The target was a bacterial hydrolase with the metallo-β-lactamase (MBL) fold. The site examined consisted mostly of loops, which presented a mixture of aromatic, charged and glycine residues, together with part of a helix.

Target sequence: MLTDAERGEAVLVDAPHFVKEEIEPELERKQCSLVGLLLTHGHYDHMGGAASIQKMEVPVWGHKDDRDLYEDPARMAPYAYPPGLELEAVHVDHWIDEGDSFELMGLNWKVRHTPGHCPGNVYFYVPQLESVFVGDTLFAGGIGRWDLPGGDGELLQQMIKQRIYSLDEGVKVFPGHGPQTTVGQEKATNPYVQG

The binder was a nanobody of 122 residues, with the starting sequence: AVQLQASGGGFVQPGGSLRLSCAASGFTFSDYAMGWFRQAPGKEREFVSAINKDGDKKYYADSVKGRFTISRDNSKNTVYLQMNSLRAEDTATYYCAADELGGIFHIRFDYWGQGTQVTVSS

Here is the predicted structure of the unmutated complex.
């Protein structure tokens, strides 16, 4: 979750289950209102809490190629069936696509379509923060799974090389899982995709 | 306990071919993605190839793409690496690995079987 105390605003990138309960104390402490939920892709561990966030009257951004997962998260049931978790559909308010940009929380959010892990993975690049939120494409020392339905390993490799490794090497990478890294670090050392 | 035994290495001339095998036991093989890695003396271990549980999705390092083919036979609990057009730089100990974590986020190969030596004479 990104916050701007001066504007009283916050933006959330992805919404796992129970994310509302995790962020509400911080929103209250910082006196911030959540002004957007940005979804990198439609797998349950990134959207499972999205309906709960939307009930707070927060607009939602997502890519149309994962519409089936957003509107029918039961499609993930073979992969994501922990007892007691609900798979609730979310209504995407803003369908985003390759090359879109928008302003939110006083920041420029630049979108690129980065399929391969799933059809609708996007990244959100924020130049003012020198930061990119990549979903499940590039990890510190790893890459996302390409072997789930809708995955394509060759496409994932191409998207990382063409659309992530083309950013400035100092850009911080925030993966969907695990620690942050940089574009330069992964270009130099990632064992699965070379710069 | 997971056990991975690589075999089929040997001495080969440049331009030649070898087929590596990796027999797996101690887990339900058809539920796991499999991979091949290699390590030359004095170098870090590097990724070579991976294959999903069903065998229909494959991933190759750039250095071997077009020359190496990964495959699996779930009835024999075995993953294979067909290595064609071999070069001196392919000389290494080759290891197979399994996706131990079953990670829903990424394929991670944390276990290493016993390696098999491949030597390509210049």
């Amino acid at each position: 979750m990104l916050t701007d105390a001066e504007r009283g605003e916050a933006v959330l990138v992805d919404a796992p289950h129970f994310v509302k309960e995790e962020i509400e104390p911080e929103l209250e402490r910082k006196q911030c209102s959540l002004v957007g939920l940005l979804l990198t892709h439609g797998h349950y561990d990134h959207m499972g809490g999205a309906a709960s966030i939307q009930k707070m009257e927060v607009p939602v951004w997502g890519h149309k190629d994962d519409r089936d997962l957003y509107e029918d998260p039961a499609r993930m049931a073979p992969y994501a069936y922990p007892p007691g978790l609900e798979l609730e559909a979310v209504h995407v308010d803003h369908w985003i696509d390759e090359g879109d940009s928008f302003e939110l929380m006083g920041l420029n959010w630049k979108v690129r379509h980065t399929p391969g892990h799933c059809p609708g993975n996007v990244y959100f690049y924020v130049p003012q923060l020198e930061s990119v939120f990549v979903g499940d494409t590039l990890f510190a020392g790893g890459i996302g799974r390409w072997d789930l339905p809708g995955g394509d390993g060759e496409l994932l490799q191409q998207m990382i090389k063409q659309r992530i490794y083309s950013l400035d090497e100092g850009v911080k990478v925030f993966p969907g899982h695990g620690p942050q890294t940089t574009v330069g670090q992964e270009k130099a050392t990632n064992p699965y995709v070379q710069g | 306990a997971v056990q991975l035994q690589a075999s089929g290495g040997g001495f080969v001339q440049p331009g030649g071919s070898l087929r590596l095998s990796c027999a797996a036991s101690g887990f339900t093989f058809s539920d796991y993605a499999m991979g091949w890695f290699r390590q030359a003396p004095g170098k870090e271990r590097e990724f070579v190839s991976a294959i999903n549980k069903d065998g229909d999705k494959k991933y190759y390092a750039d250095s071997v793409k077009g020359r190496f083919t990964i495959s699996r036979d779930n009835s024999k609990n075995t993953v294979y690496l067909q290595m064609n057009s071999l070069r001196a730089e392919d000389t290494a100990t080759y290891y197979c690995a399994a996706d131990e974590l079953g990670g829903i986020f990424h394929i991670r190969f944390d276990y290493w079987g016993q390696g098999t030596q491949v030597t390509v004479s210049s």

The structures and the effects of mutations described here were all computed, and none was measured in the laboratory. Residues are numbered sequentially along each chain, without an antibody numbering scheme. Each mutant was made from, and compared with, the parent sequence, meaning the best design up to that point.

The mutation N52H, in the binder's second complementarity-determining region (CDR2), was predicted to reduce affinity relative to the starting sequence. Neither version could be placed reliably on the target, so no contact could explain why histidine fared worse than asparagine. Asn52 was retained.

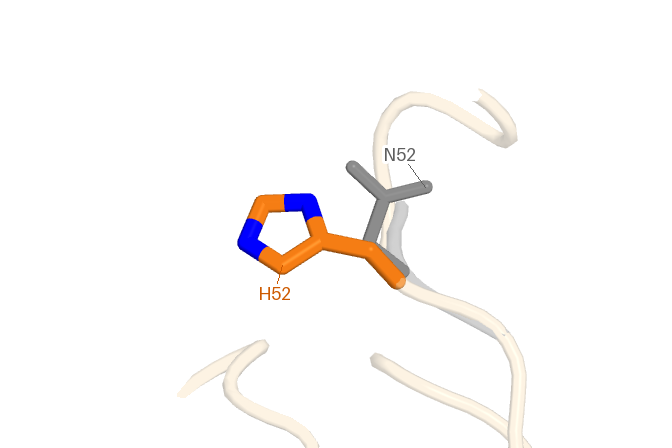
N52H, with the old binder overlaid on the new pose, the old side chain in gray and the new in orange; target residues, blue in these close-ups, are too distant to appear here. Each close-up shows one of several predicted models, with close polar atoms joined by dashes; the text counts only contacts that most of the models share.

H106G, in CDR3, left the modelled hold on the target looser. Glycine removed an imidazole ring and would have allowed the loop more freedom, but the binding geometry was uncertain both before and after, and the cause could not be traced. The parent sequence stayed the same.

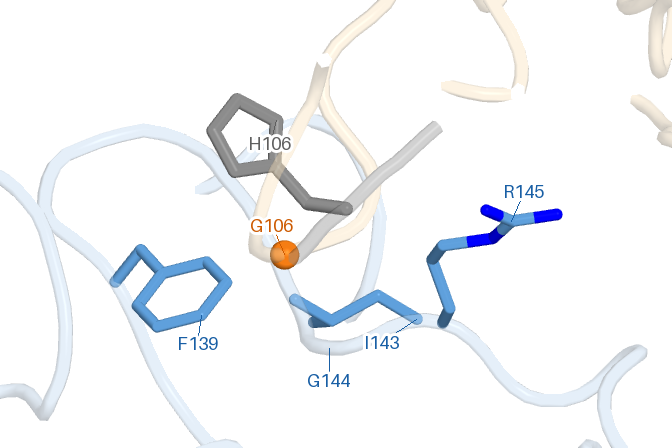
H106G, shown with target residues Phe139, Ile143, Gly144 and Arg145.

The A33T mutant, altered in CDR1, was predicted to be a far stronger binder than the parent sequence. With Ala33 the nanobody had no dependable position on the target, whereas with Thr33 it took up a defined one, in which the threonine formed a hydrogen bond to target Asp147. A small hydroxyl-bearing side chain is a good partner for a carboxylate, and this bond may have helped to anchor the binder against the target loop. A33T was carried forward.

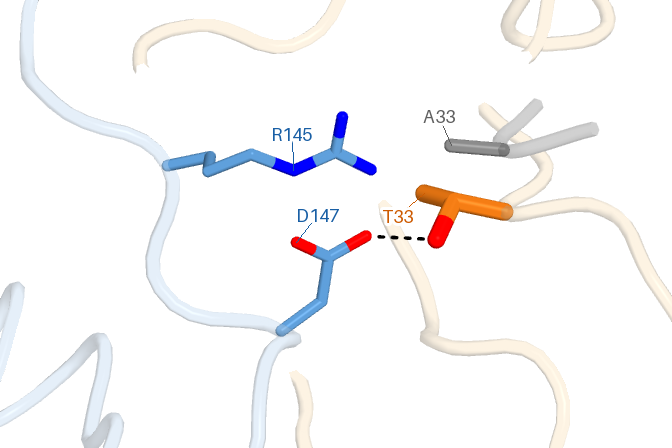
A33T, shown with target residues Arg145 and Asp147.

The double mutation K58T/I104G could be called roughly neutral for predicted binding. In CDR2, Lys58 had only grazed target Trp146, and Thr58 lay just as lightly against Trp146, Gly153 and Glu154. In CDR3, Ile104 had rested against target His43, Tyr44, Asp45, Tyr79 and Leu148, while Gly104 instead made a backbone hydrogen bond to target Arg145. Binder Gly103 lost its own backbone bond to that arginine, and binder Lys57 lost its bond to the backbone of target Leu148. The contacts did not make clear why these losses cost so little. Neither mutation was kept from this mutant.

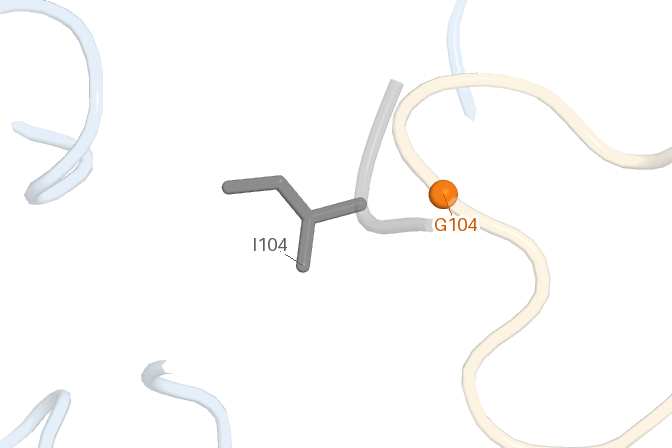
I104G, with the old binder overlaid on the new pose and no target residue near enough to be drawn.

When A50M/N52D was tried in CDR2, computed binding dropped sharply. Ala50 had sat against target Trp146, and the longer Met50 reached Tyr192 as well. Asn52 had fitted against target Asp147, but Asp52 only skimmed that residue and Trp146. Binder His106 gained a backbone hydrogen bond to target Arg145, while binder Asp62 lost its bond to target Gln157 and binder Ile107 came away from Asp147. Repulsion between the new carboxylate and Asp147 was a plausible cause, as was crowding by methionine, and the double mutant could not separate the two. It was discarded.

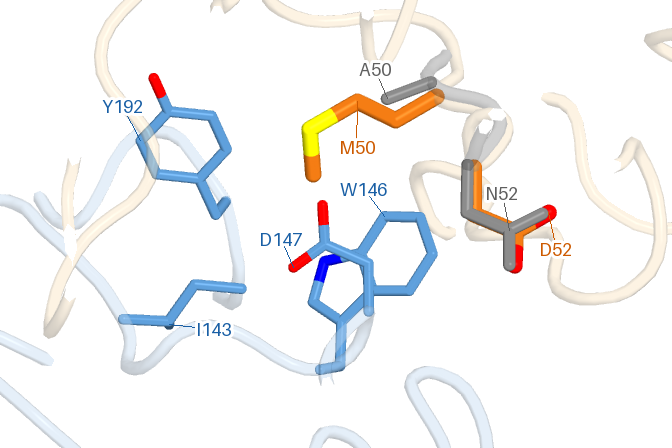
A50M/N52D, shown with target residues Ile143, Trp146, Asp147 and Tyr192.

Compared with the parent sequence, I107V in CDR3 was predicted to lower affinity. Ile107 had stretched across target Arg145, Trp146 and Asp147, whereas Val107 met only Arg145. Valine is just one carbon smaller, but that carbon apparently supplied the reach needed to cover this stretch of loop. Ile107 was retained.

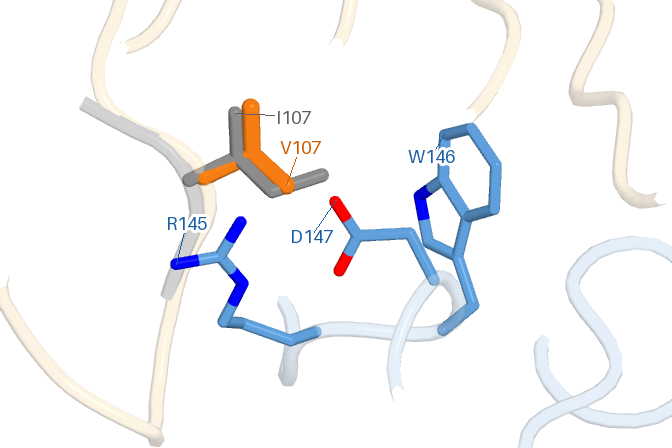
I107V, shown with target residues Arg145, Trp146 and Asp147.

G103D, also in CDR3, left the predicted hold on the target tighter. Asp103 made the same backbone hydrogen bond to target Arg145 as Gly103 had, and binder His106 now bonded to that arginine through its backbone too. No salt bridge from the new side chain was seen. The aspartate may have acted indirectly, by restricting a flexible loop or by bringing negative charge into the neighborhood of the arginine. G103D joined A33T in the parent sequence.

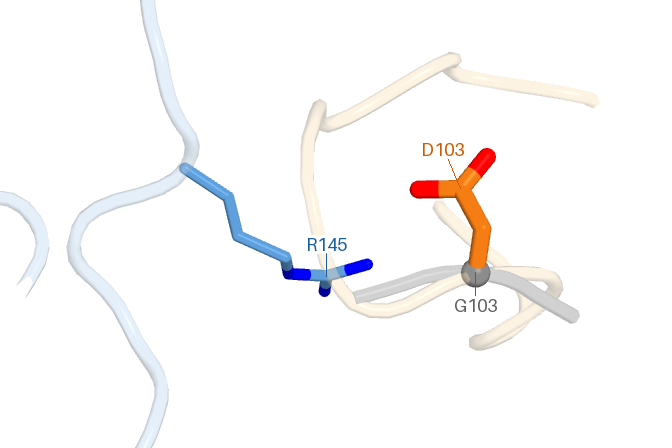
G103D, shown with target residue Arg145.

The CDR2 mutant Y59N was modelled as a weaker binder than this parent sequence. Tyr59 had nestled among target Ile143, Trp146, Gly153, Gln157 and Tyr192, with a hydrogen bond to the Tyr192 backbone. Asn59 kept contact with Trp146 and Gly153 and bonded to Gln157, but no longer reached Ile143 or Tyr192. Although binder Phe37 now met Tyr192, the hydrogen bonds from binder Lys57 to target Leu148 and from binder Asp62 to target Gln157 disappeared. A small amide seemed unable to replace the broad ring on this partly hydrophobic surface, and Tyr59 stayed.

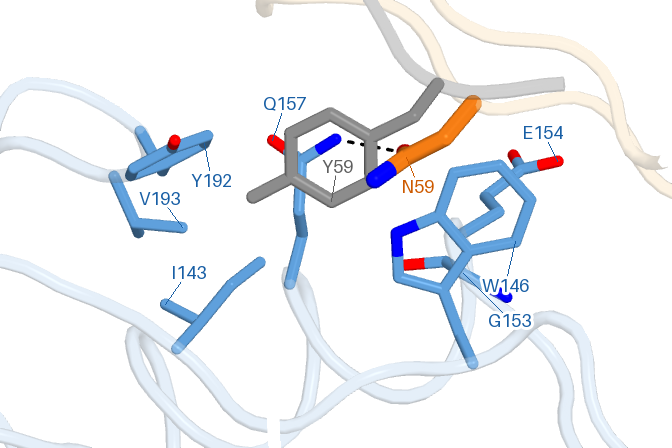
Y59N, shown with target residues including Ile143, Trp146, Gly153, Gln157 and Tyr192.

K58T/G102R counted as a winner for predicted binding. Lys58 had brushed target Trp146 and Glu154, and Thr58 added only a faint contact with Gly153. In CDR3, Gly102 had no consistent partner, and Arg102 just reached target Ala80. Such marginal contacts did not explain the gain, and neither mutation could be credited alone. Both entered the parent sequence.

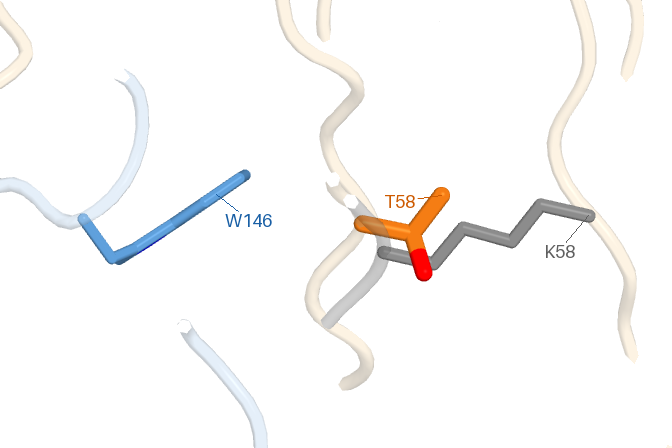
K58T, shown with target residue Trp146.

With N52L, binding fell steeply according to the model. Asn52 had lain against target Asp147, but the leucine mutant could no longer be positioned on the target with any certainty. Leucine is close to asparagine in size and lacks its polar amide. Together with the histidine and aspartate mutants, this suggested that the position suited a compact, neutral, polar side chain. Asn52 was again retained.

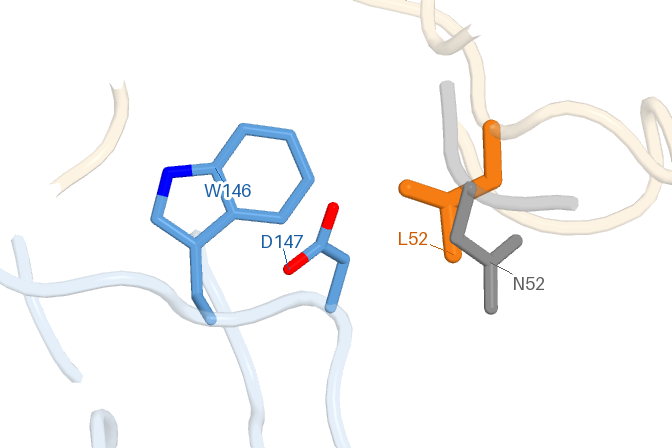
N52L, shown with target residues Trp146 and Asp147.

F105R, in CDR3, was predicted to reduce affinity relative to the parent sequence. Like Phe105, Arg105 leaned on target His177 and shared a backbone-to-backbone hydrogen bond with target Arg145. Binder Leu101 gained contact with Arg145, but binder His106 lost its backbone bond there. That loss, or the placing of a positive charge near the target arginine, may have been responsible. The mutation was set aside.

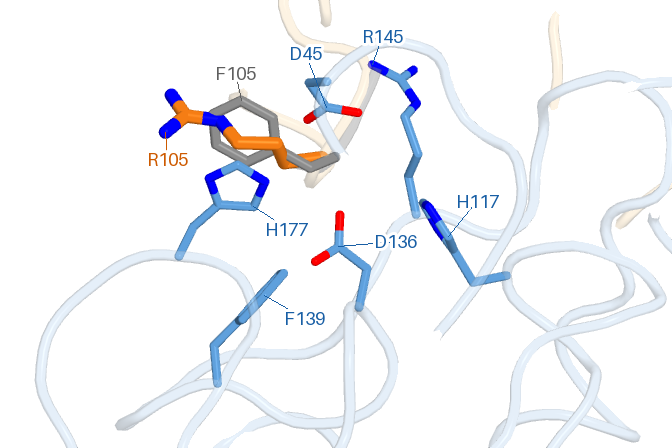
F105R, shown with target residues Asp45, His117, Asp136, Phe139, Arg145 and His177.

F105Y left the computed hold on the target about as it was. Tyr105 preserved the backbone bond with target Arg145 and the contact with His177, and extended to target Phe139. The added hydroxyl thus appeared to be tolerated without clear benefit, and the parent sequence kept Phe105.

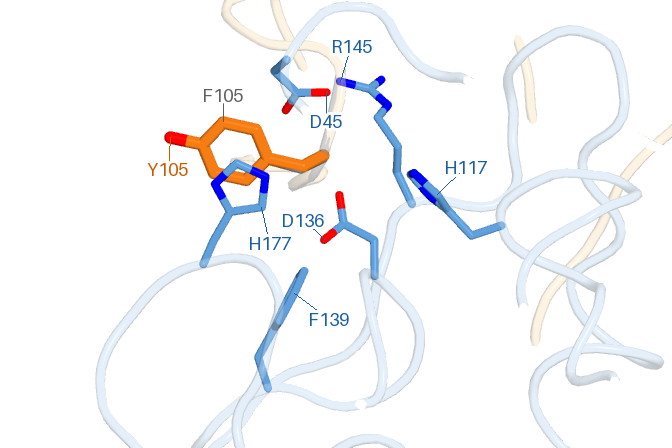
F105Y, shown with target residues including Phe139, Arg145 and His177.

The F105I mutant was a weaker predicted binder than the parent sequence. Ile105 kept the phenylalanine's interactions with target Arg145 and His177 and added Phe139, just as tyrosine had, while binder Ile104 gained contact with target Met76. The contacts therefore did not account for the decline. A side chain that branches next to the backbone may have suited the loop less well. F105I was not kept.

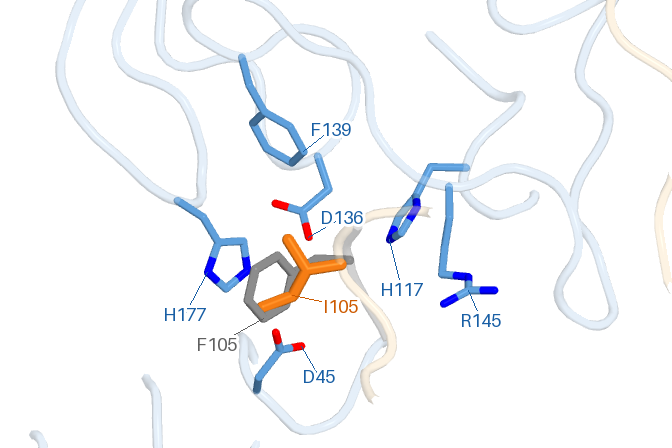
F105I, shown with target residues including Phe139, Arg145 and His177.

R102K/F105G was best described as neutral for modelled binding. Lys102 touched target Ala80 as lightly as Arg102 had. Gly105 kept the backbone bond with target Arg145 but gave up His177, which binder His106 contacted instead. Binder Ile104 gained target Met76 and lost Tyr79 and Leu148. The ring at position 105 was thus dispensable, at least alongside Lys102, perhaps because the neighboring histidine took over its role. The parent sequence was unchanged.

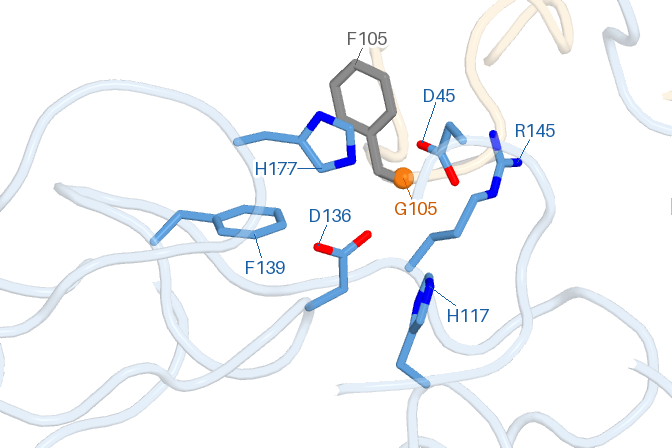
F105G, shown with target residues including Phe139, Arg145 and His177.

When Y59R/I104L was tried, predicted binding dropped by a wide margin. Arg59 kept the hydrogen bond to the backbone of target Tyr192 and added one to Gln157, but lost the tyrosine's packing against Ile143 and Tyr192. Leu104 still met target Tyr44, Tyr79 and Leu148, though no longer His43 or Asp45. Elsewhere, binder Phe37 reached target Tyr192, the backbone of binder Tyr60 bonded to target Glu154, and binder Lys65 traded its bond to target Gln157 for a salt bridge with Glu154. Binder Asp103 lost its bond to target Arg145, and binder Ile107 its contact with target Asp147. New polar contacts along the helix apparently could not repay the poorer fit against the loops, although the share of each mutation was unknown. Both were rejected.

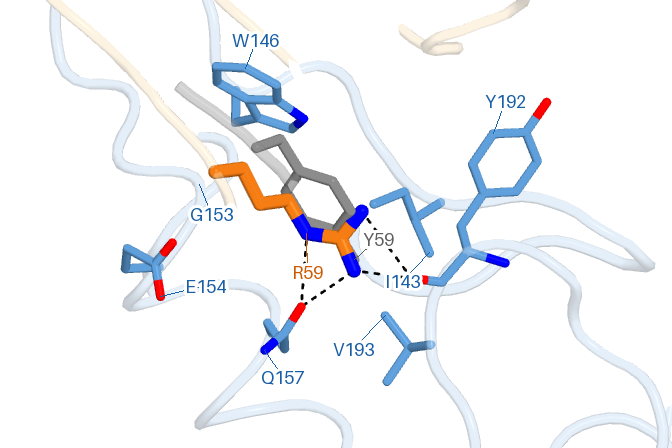
Y59R, shown with target residues including Ile143, Trp146, Glu154, Gln157 and Tyr192.

I104G on its own was predicted to reduce affinity compared with the parent sequence. The close fit of Ile104 against target His43, Tyr44, Asp45, Tyr79 and Leu148 gave way to glancing contacts with His43, His117, Arg145 and Leu148. Binder Leu101 also left target Tyr79, while binder Phe105 gained target Phe139. Lost packing was the likely cost, but it seemed to depend on context. The same mutation had been tolerated together with K58T in an earlier parent sequence, where Gly104 found a backbone bond to Arg145 that was absent here. Ile104 was retained.

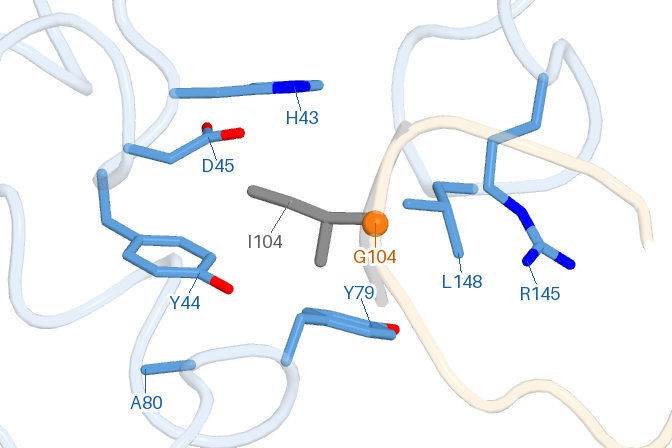
I104G, shown with target residues including His43, Tyr44, Asp45, Tyr79 and Leu148.

The best design in the series was therefore A33T/K58T/G102R/G103D. It was predicted to bind far better than the starting nanobody, and its interface was modelled with confidence.

Final sequence: AVQLQASGGGFVQPGGSLRLSCAASGFTFSDYTMGWFRQAPGKEREFVSAINKDGDKTYYADSVKGRFTISRDNSKNTVYLQMNSLRAEDTATYYCAADELRDIFHIRFDYWGQGTQVTVSS

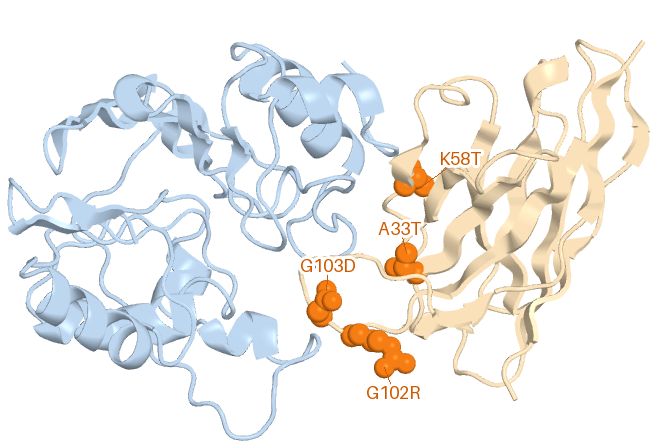
The whole final complex, with the target in pale blue, the binder in pale orange and the side chains that differ from the start as orange spheres.

Taken together, the predictions favored a binder built around the target loop containing Arg145, Trp146 and Asp147. Beside Asp147 they favored small, neutral, polar binder residues, Thr33 and Asn52, with Ile107 long enough to span the loop. Arg145 was held by a salt bridge from binder Asp99 and by the backbone of binder residues 103, 105 and 106, with aspartate preferred to glycine at 103. Binder Ala50, Lys57 and Tyr59 covered Trp146. On either side, the favored arrangement had the aromatic Tyr59 reaching target Ile143 and Tyr192, and the hydrophobic Ile104 against target Tyr44, Tyr79 and Leu148. Framework residues Phe47, Asp62 and Lys65 added contacts that no mutation tested directly, while Thr58 and Arg102 were favored as a pair.

Binder position 105 accepted either phenylalanine or tyrosine, and even glycine when paired with Lys102, but the predictions disfavored arginine and isoleucine there. They also argued against replacing Asn52, combining a bulkier residue 50 with an acidic residue 52, giving up the ring of Tyr59, shortening Ile107, or removing the side chain of Ile104 from the final CDR3 loop.